The target is a cytochrome c from Pseudomonadota, a member of a family of heme proteins that carry electrons.

Target sequence: MRFHVSMIVACSCFYSLALAAPDGKELYQQNCAVCHGDRAQGKTGPRLAGDASKWRKQLFERAVLQGVDDEGKALKAPMPHWSKSSLKEDHGKPPTKEEVDAIQAYLKTLH

The binder was a 64-residue minibinder that started as: PLSPEERREELRRMIEEYKAKGPEHAGQPLVDIMKEFKSLMEELGDEAARRMFERFYREVMEPQ

This is the structural model for those sequences.
Amino acid sequence: MRFHVSMIVACSCFYSLALAAPDGKELYQQNCAVCHGDRAQGKTGPRLAGDASKWRKQLFERAVLQGVDDEGKALKAPMPHWSKSSLKEDHGKPPTKEEVDAIQAYLKTLH
Amino acid sequence: PLSPEERREELRRMIEEYKAKGPEHAGQPLVDIMKEFKSLMEELGDEAARRMFERFYREVMEPQ
Repeated sequence: MRFHVSMIVACSCFYSLALAAPDGKELYQQNCAVCHGDRAQGKTGPRLAGDASKWRKQLFERAVLQGVDDEGKALKAPMPHWSKSSLKEDHGKPPTKEEVDAIQAYLKTLH
Repeated sequence: PLSPEERREELRRMIEEYKAKGPEHAGQPLVDIMKEFKSLMEELGDEAARRMFERFYREVMEPQ
């Protein structure tokens, strides 16, 4: 009497190939915290917790990717336009909207 | 492992490259520069690096 149970395990491997959600905490700590502080409280760069973290998602994306604040004004140098650069984890490619959204989601957890 | 002097020399090279690119094209280079300054100043207490950082701040972080 034998059962073919091993085939079920193989199917679960296909689901693990789906893109994992980006780790917003890690992305923030590796790419942003050195300027904005470990808890986004502000340091050499402005505070993000309780400010930009509360913006509508598309406005936060625009600020990070294109360097434009929620009022349509240019962010001050030296804040990078991340669409023209790369996070450490992206190895030369610009950040995705999903990564930027994950960073904002992490920032929302900081008060 | 690099000595503090060698690390400062590499940092000068990174700063020159950053300045040549312009700030809006240089997110990763800026982050790398800031992390190296933090390490030299905070972890090693490197006074020469602190003076470099003060100059960098004036020249790049607060231009014009």

The site combined a helical patch of the target (Q30, N31, V34, C35), a loop bearing K43 and T44, and a mostly loop stretch from A77 to K88. The binder met it chiefly with helix 2, helped by the preceding loop and helix 3. All structures and outcomes here are computed predictions, and none was measured in a lab. Each variant was made from the best design so far, called the reference, and compared with it.

The first variant was E24K/Q28S. Binder loop residue E24 had rested on target H81, while Q28 in helix 2 had hydrogen-bonded to target S85 and the K88 backbone. With these swaps, the binder's predicted hold was essentially unchanged. S28 only grazed the target, but K24 added a backbone hydrogen bond to H81 and binder D32 gained a salt bridge to K88, so gains may have offset losses. The starting design remained the reference.

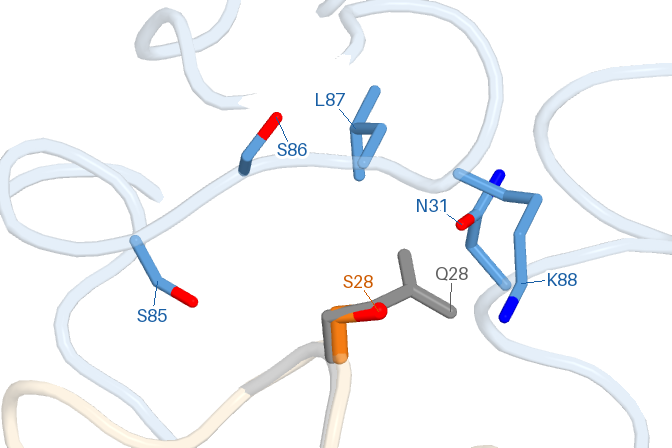
Q28S near target S85, S86 and K88, with the old side chain gray, the new one orange and target residues blue. Each close-up shows one of several predicted models, with close polar atoms joined by dashes; the text follows the consensus of the predictions, so the two can differ.

E24S/G27I changed the same H81 contact along with G27 in helix 2, whose backbone hydrogen-bonded to target S85. The pair seemed to hurt predicted binding badly. The binder could no longer be placed with confidence. Isoleucine may not fit where glycine let the backbone approach closely, though neither swap was tested alone.

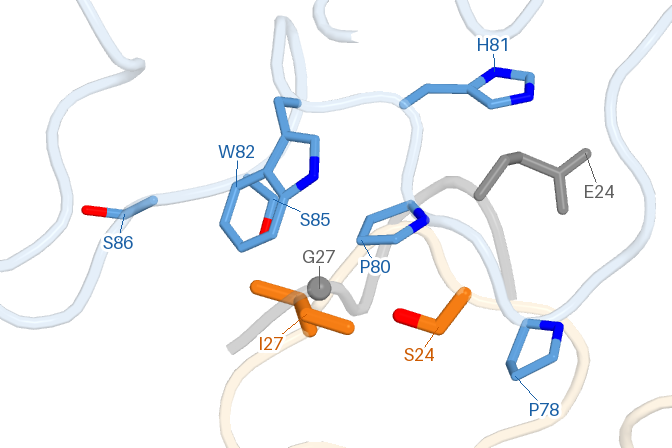
G27I and E24S with target H81, W82 and S85.

K38M replaced a helix 2 lysine that sat near the like charge of target K43. Following the swap, the target was expected to be bound about as well as by the reference. Methionine lay against K43, while binder K35 lost a hydrogen bond to target Q30. Removing the repulsion this way was apparently not enough.

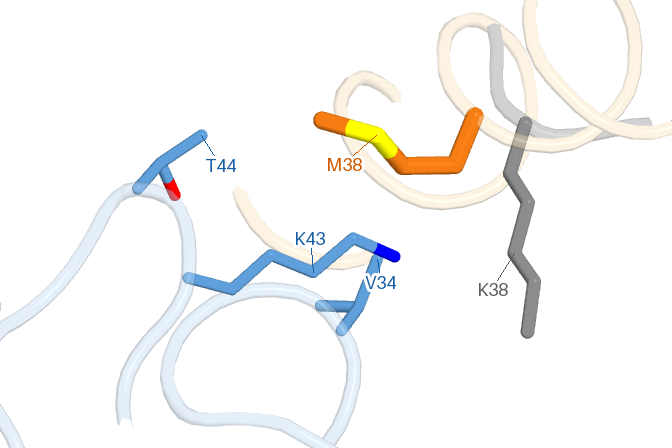
K38M with target V34, K43 and T44.

M61V shortened a helix 3 residue that leaned on target P78. With valine, the modelled hold stayed about the same. V61 only brushed target T44, A77 and P78, suggesting that the methionine's contact had contributed little.

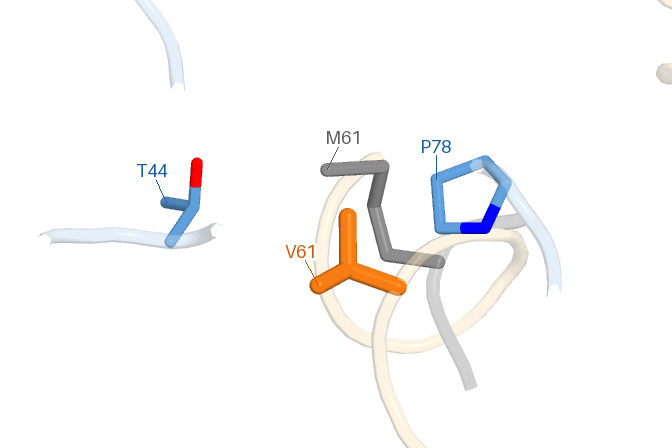
M61V beside target T44 and P78.

H25E/K38D put acids at two binder positions: H25, in the loop against target K84, and K38, near target K43. The pair seemed to help predicted binding, and it became the reference. E25 still lay against K84, and D38 formed a salt bridge with K43. Turning repulsion into attraction is a plausible reason, but an acid beside K84 may also have helped, and the credit cannot be divided.

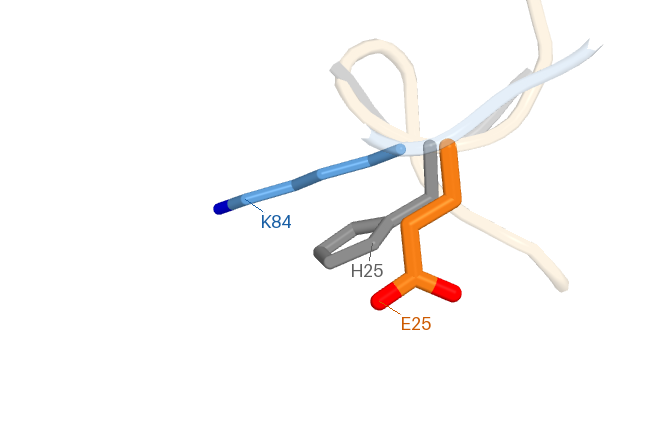
H25E beside target K84.

F53Y added a hydroxyl to a helix 3 ring at the very edge of contact with target T44. Afterwards, the target was predicted to be bound as well as before, and the reference stood. Y53 remained just as peripheral, its hydroxyl apparently finding no partner on the target.

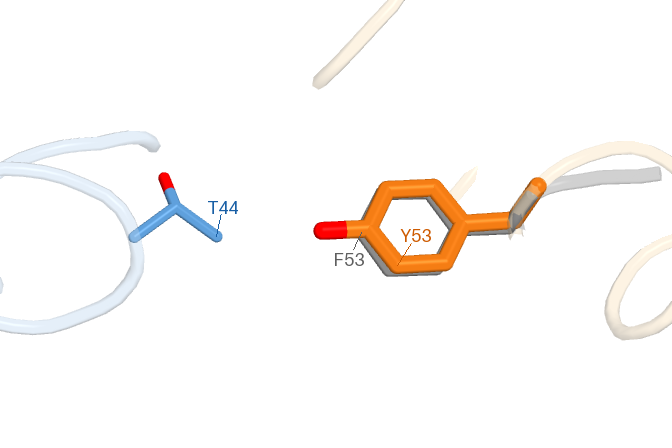
F53Y near target T44.

E25D/K35R shortened the acid on target K84 and replaced K35 of helix 2, which hydrogen-bonded to the target's Q30 backbone and lay on its V34. With both swaps, the predicted hold loosened. D25 scarcely reached K84. R35 kept the lysine's contacts and added a hydrogen bond to Q30, but sat near the positive charge of target K88. Either the lost packing or that repulsion could have been responsible.

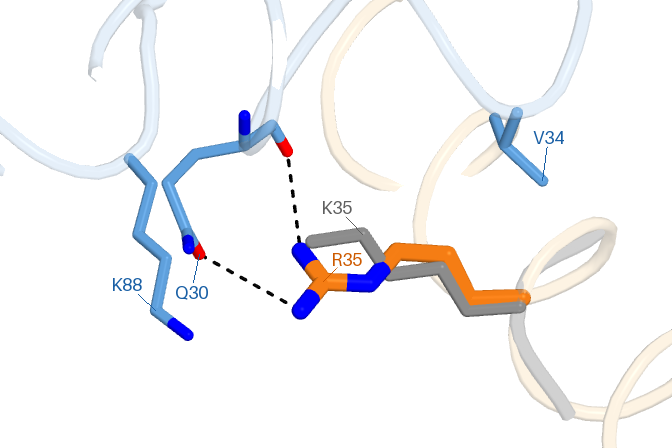
K35R with target Q30, V34 and K88.

F53V removed the binder ring that skimmed target T44. This seemed to hurt predicted binding. V53 made no steady target contact, while binder L30 picked up target P80. So marginal a lost contact hardly explains the result; perhaps a large ring here, whether phenylalanine or tyrosine, supports the binder's own helix packing.

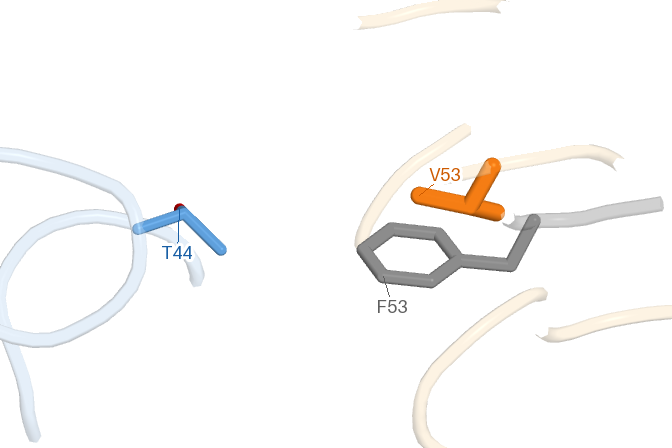
F53V near target T44.

K35L/D38E altered two helix 2 residues, the lysine bonded to the target's Q30 backbone and the aspartate paired with target K43. Following these swaps, the target was expected to be bound less well than by the reference. E38 kept the salt bridge and L35 still touched target V34, but the hydrogen bond was gone. That loss is a likely cause, although the longer acid may have contributed.

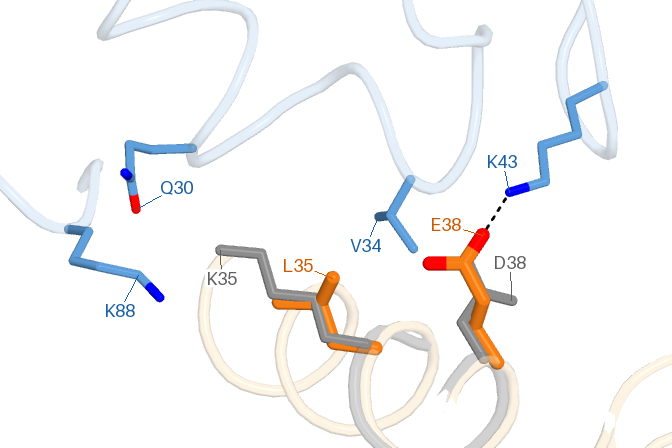
K35L and D38E with target Q30, V34, K43 and K88.

F53V/Y57F changed two helix 3 rings, of which F53 had grazed target T44 and Y57 had rested on it. With the pair, the computed hold weakened. F57 stayed on T44 and V53 lost touch. Since F53V was unfavorable alone, there was no need to blame the missing hydroxyl.

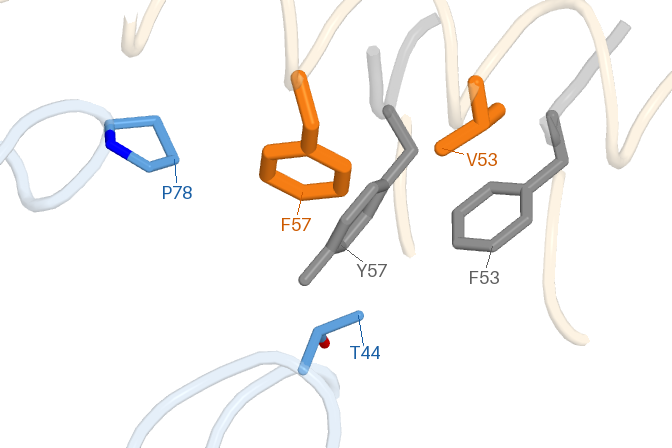
Y57F and F53V with target T44 and P78.

E24T replaced a loop glutamate that, in this reference, lay on target H81, shared a backbone hydrogen bond with it and formed a salt bridge with target K84. The swap seemed not to matter for predicted binding and was not kept. T24 preserved both H81 interactions, so the salt bridge appeared dispensable.

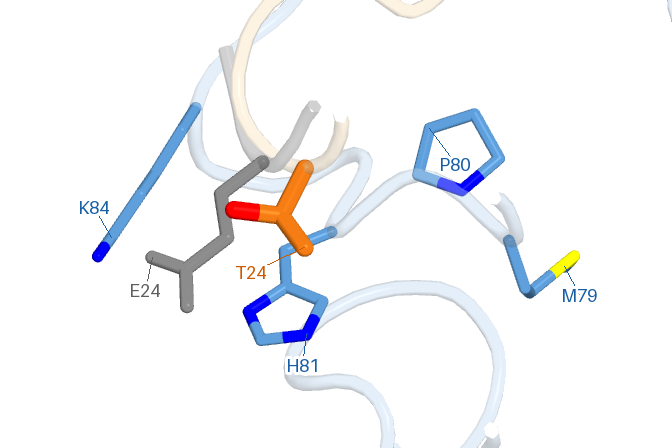
E24T with target P80, H81 and K84.

V31L enlarged a helix 2 side chain nestled against target N31 and W82. Following this swap, the target was predicted to be bound far worse than by the reference. Leucine touched the same residues, but binder E24 lost its backbone bond to target H81, and E25 came off target K84. The extra bulk probably wedged the neighboring binder loop away.

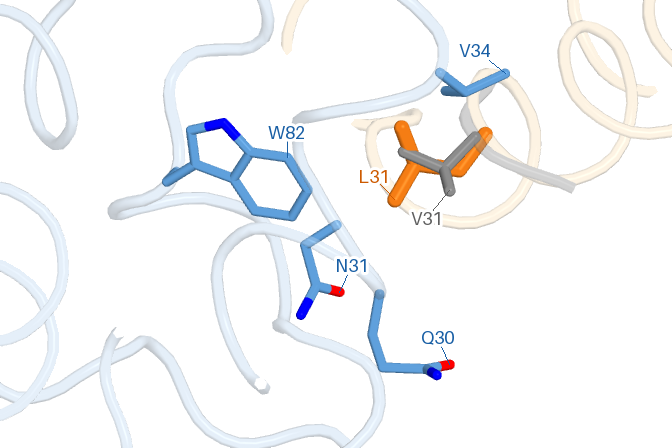
V31L with target Q30, N31, V34 and W82.

M61F put a ring in place of the helix 3 methionine on target P78. With it, the predicted hold tightened greatly, and this variant, still carrying H25E/K38D, became the reference. F61 packed against both T44 and P78 of the target. A broad, rigid ring probably bridged the two target loops in a way that methionine and valine had not.

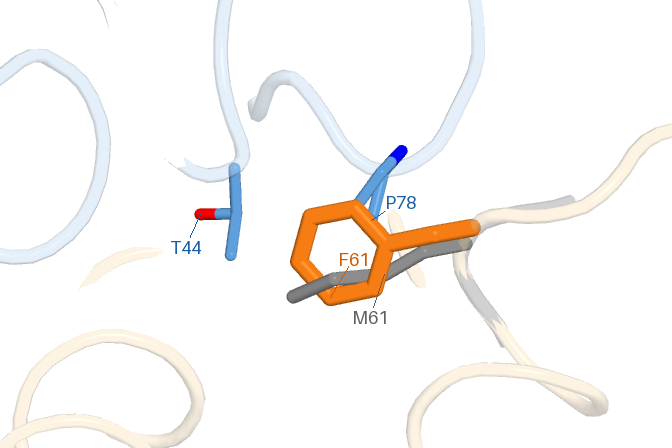
M61F beside target T44 and P78.

Y57L/F61D replaced the binder tyrosine on target T44 and the phenylalanine spanning T44 and P78. Together they seemed to hurt predicted binding severely. L57 hardly reached T44, and D61 merely brushed target A77. Losing this aromatic packing, with a charge placed on a largely nonpolar patch, was the likely cost, though each swap's share is unknown.

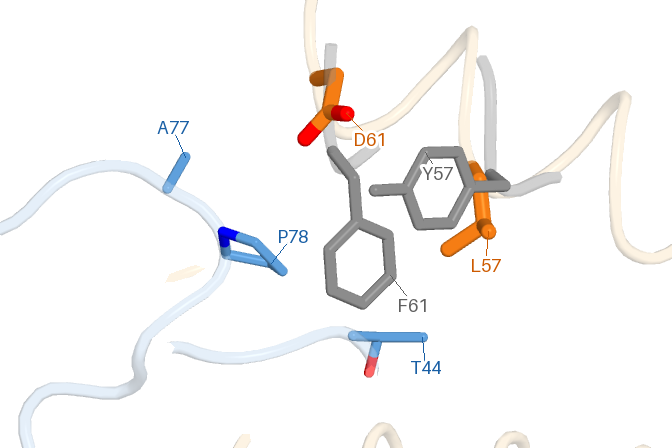
F61D and Y57L with target T44, A77 and P78.

L30F enlarged a helix 2 leucine that sat on target P78. Afterwards, the target was expected to be bound much less well than by the reference. F30 kept P78 and also reached target C35, so the contacts alone do not explain the drop. The ring may have crowded an already filled space.

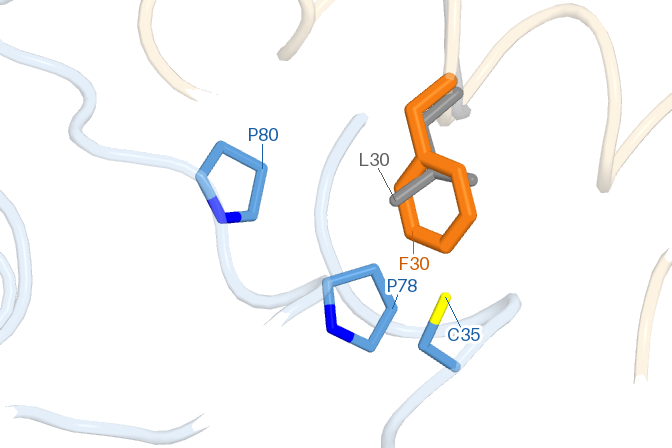
L30F with target C35, P78 and P80.

E25W exchanged the loop acid lying against target K84 for a bulky aromatic. With tryptophan, the modelled hold loosened. W25 still lay on K84, which suggests that packing was not enough and that glutamate's charge had been useful beside the lysine.

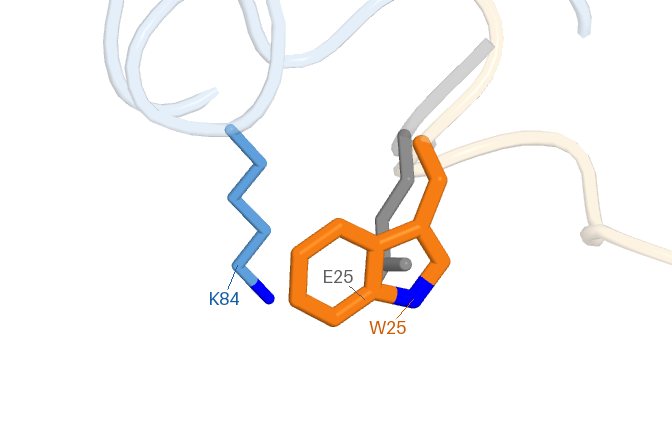
E25W beside target K84.

Q28R/M34Y changed two helix 2 residues: Q28, whose backbone bonded to target S85, and M34, which lay across target V34, C35 and T44. The pair seemed to hurt predicted binding. The binder adopted a different pose, with R28 making no steady contact and Y34 lying on target P78 and P80, hydrogen-bonded to the P78 backbone. Tyrosine may not have fitted the methionine's niche, or arginine may have been repelled by nearby target lysines.

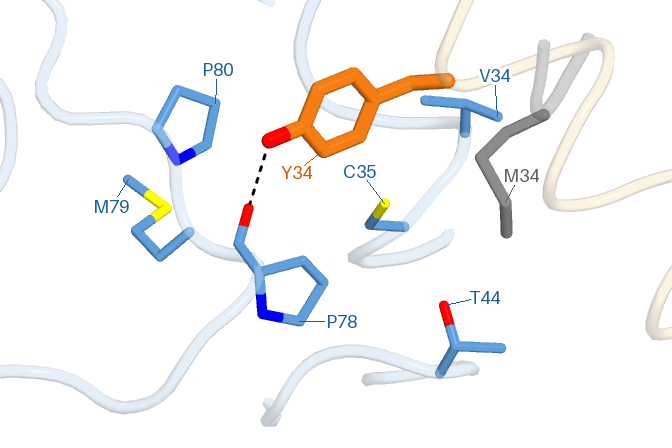
M34Y with target V34, C35, T44, P78 and P80.

P1M changed the binder's first residue, which had no lasting contact with the target. Following the swap, the target was predicted to be bound about as well as by the reference, which was retained. M1 made no steady contact either, presumably lying outside the interface.

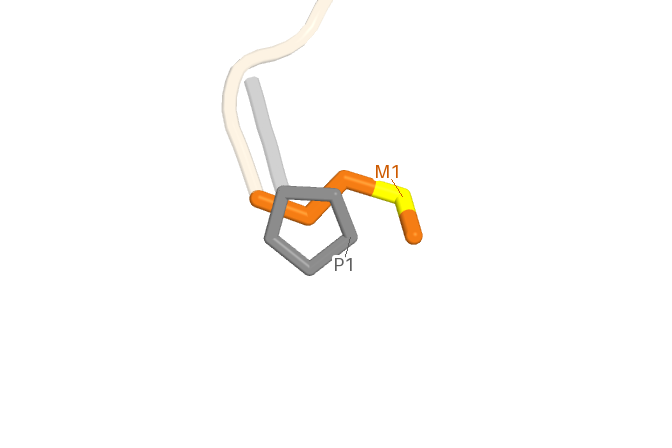
P1M, with no target residue close enough to be drawn.

E25Q/V31L neutralized the binder acid on target K84 and enlarged the valine against target N31 and W82. With both, the predicted hold loosened sharply. L31 kept its neighbors, but Q25 hardly touched K84 and binder E24 again lost its backbone bond to target H81. V31L alone had done similar damage to an earlier reference, so it was probably the main cause.

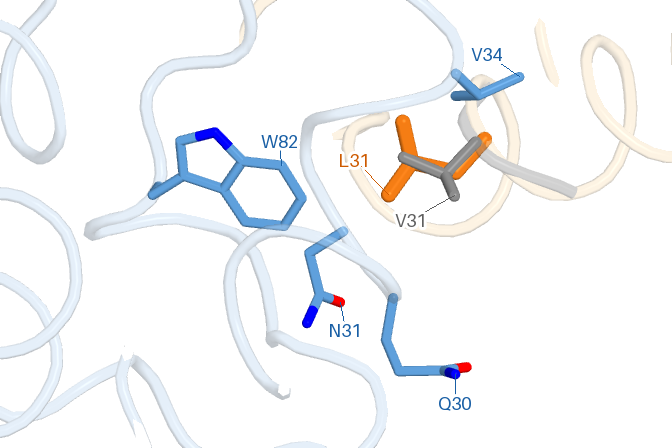
V31L with target Q30, N31, V34 and W82.

The best design overall was H25E/K38D/M61F, which had a confidently modelled interface and was predicted to bind far better than the start.

Final sequence: PLSPEERREELRRMIEEYKAKGPEEAGQPLVDIMKEFDSLMEELGDEAARRMFERFYREVFEPQ

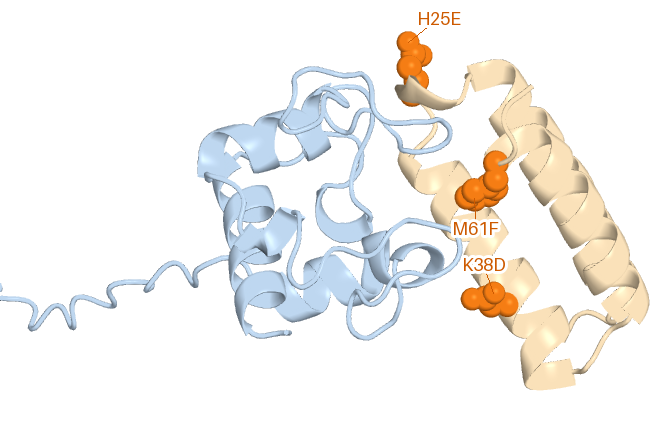
The whole final complex, with the target pale blue, the binder pale orange and the side chains that differ from the start as orange spheres.

Taken together, the predictions favored a closely fitted nonpolar face on binder helix 2: L30 on target P78, V31 against target N31 and W82, and M34 across target V34, C35 and T44. Around it, the backbones of binder G27 and Q28 bonded to target S85, and binder K35 to the target's Q30 backbone. On helix 3 they favored aromatics, above all F61 spanning target T44 and P78, alongside Y57 on T44, V60 on P78 and a ring retained at 53. They also favored acids facing the target's lysines, with glutamate at binder position 25 beside K84 and aspartate at 38 paired with K43. Binder positions 1 and 24 tolerated some change.

The predictions argued against extra bulk at binder positions 30 and 31, valine at 53 and tryptophan at 25. On the less direct evidence of paired swaps, they also argued against enlarging 27 or 34, replacing the lysine at 35, and stripping the rings from 57 and 61.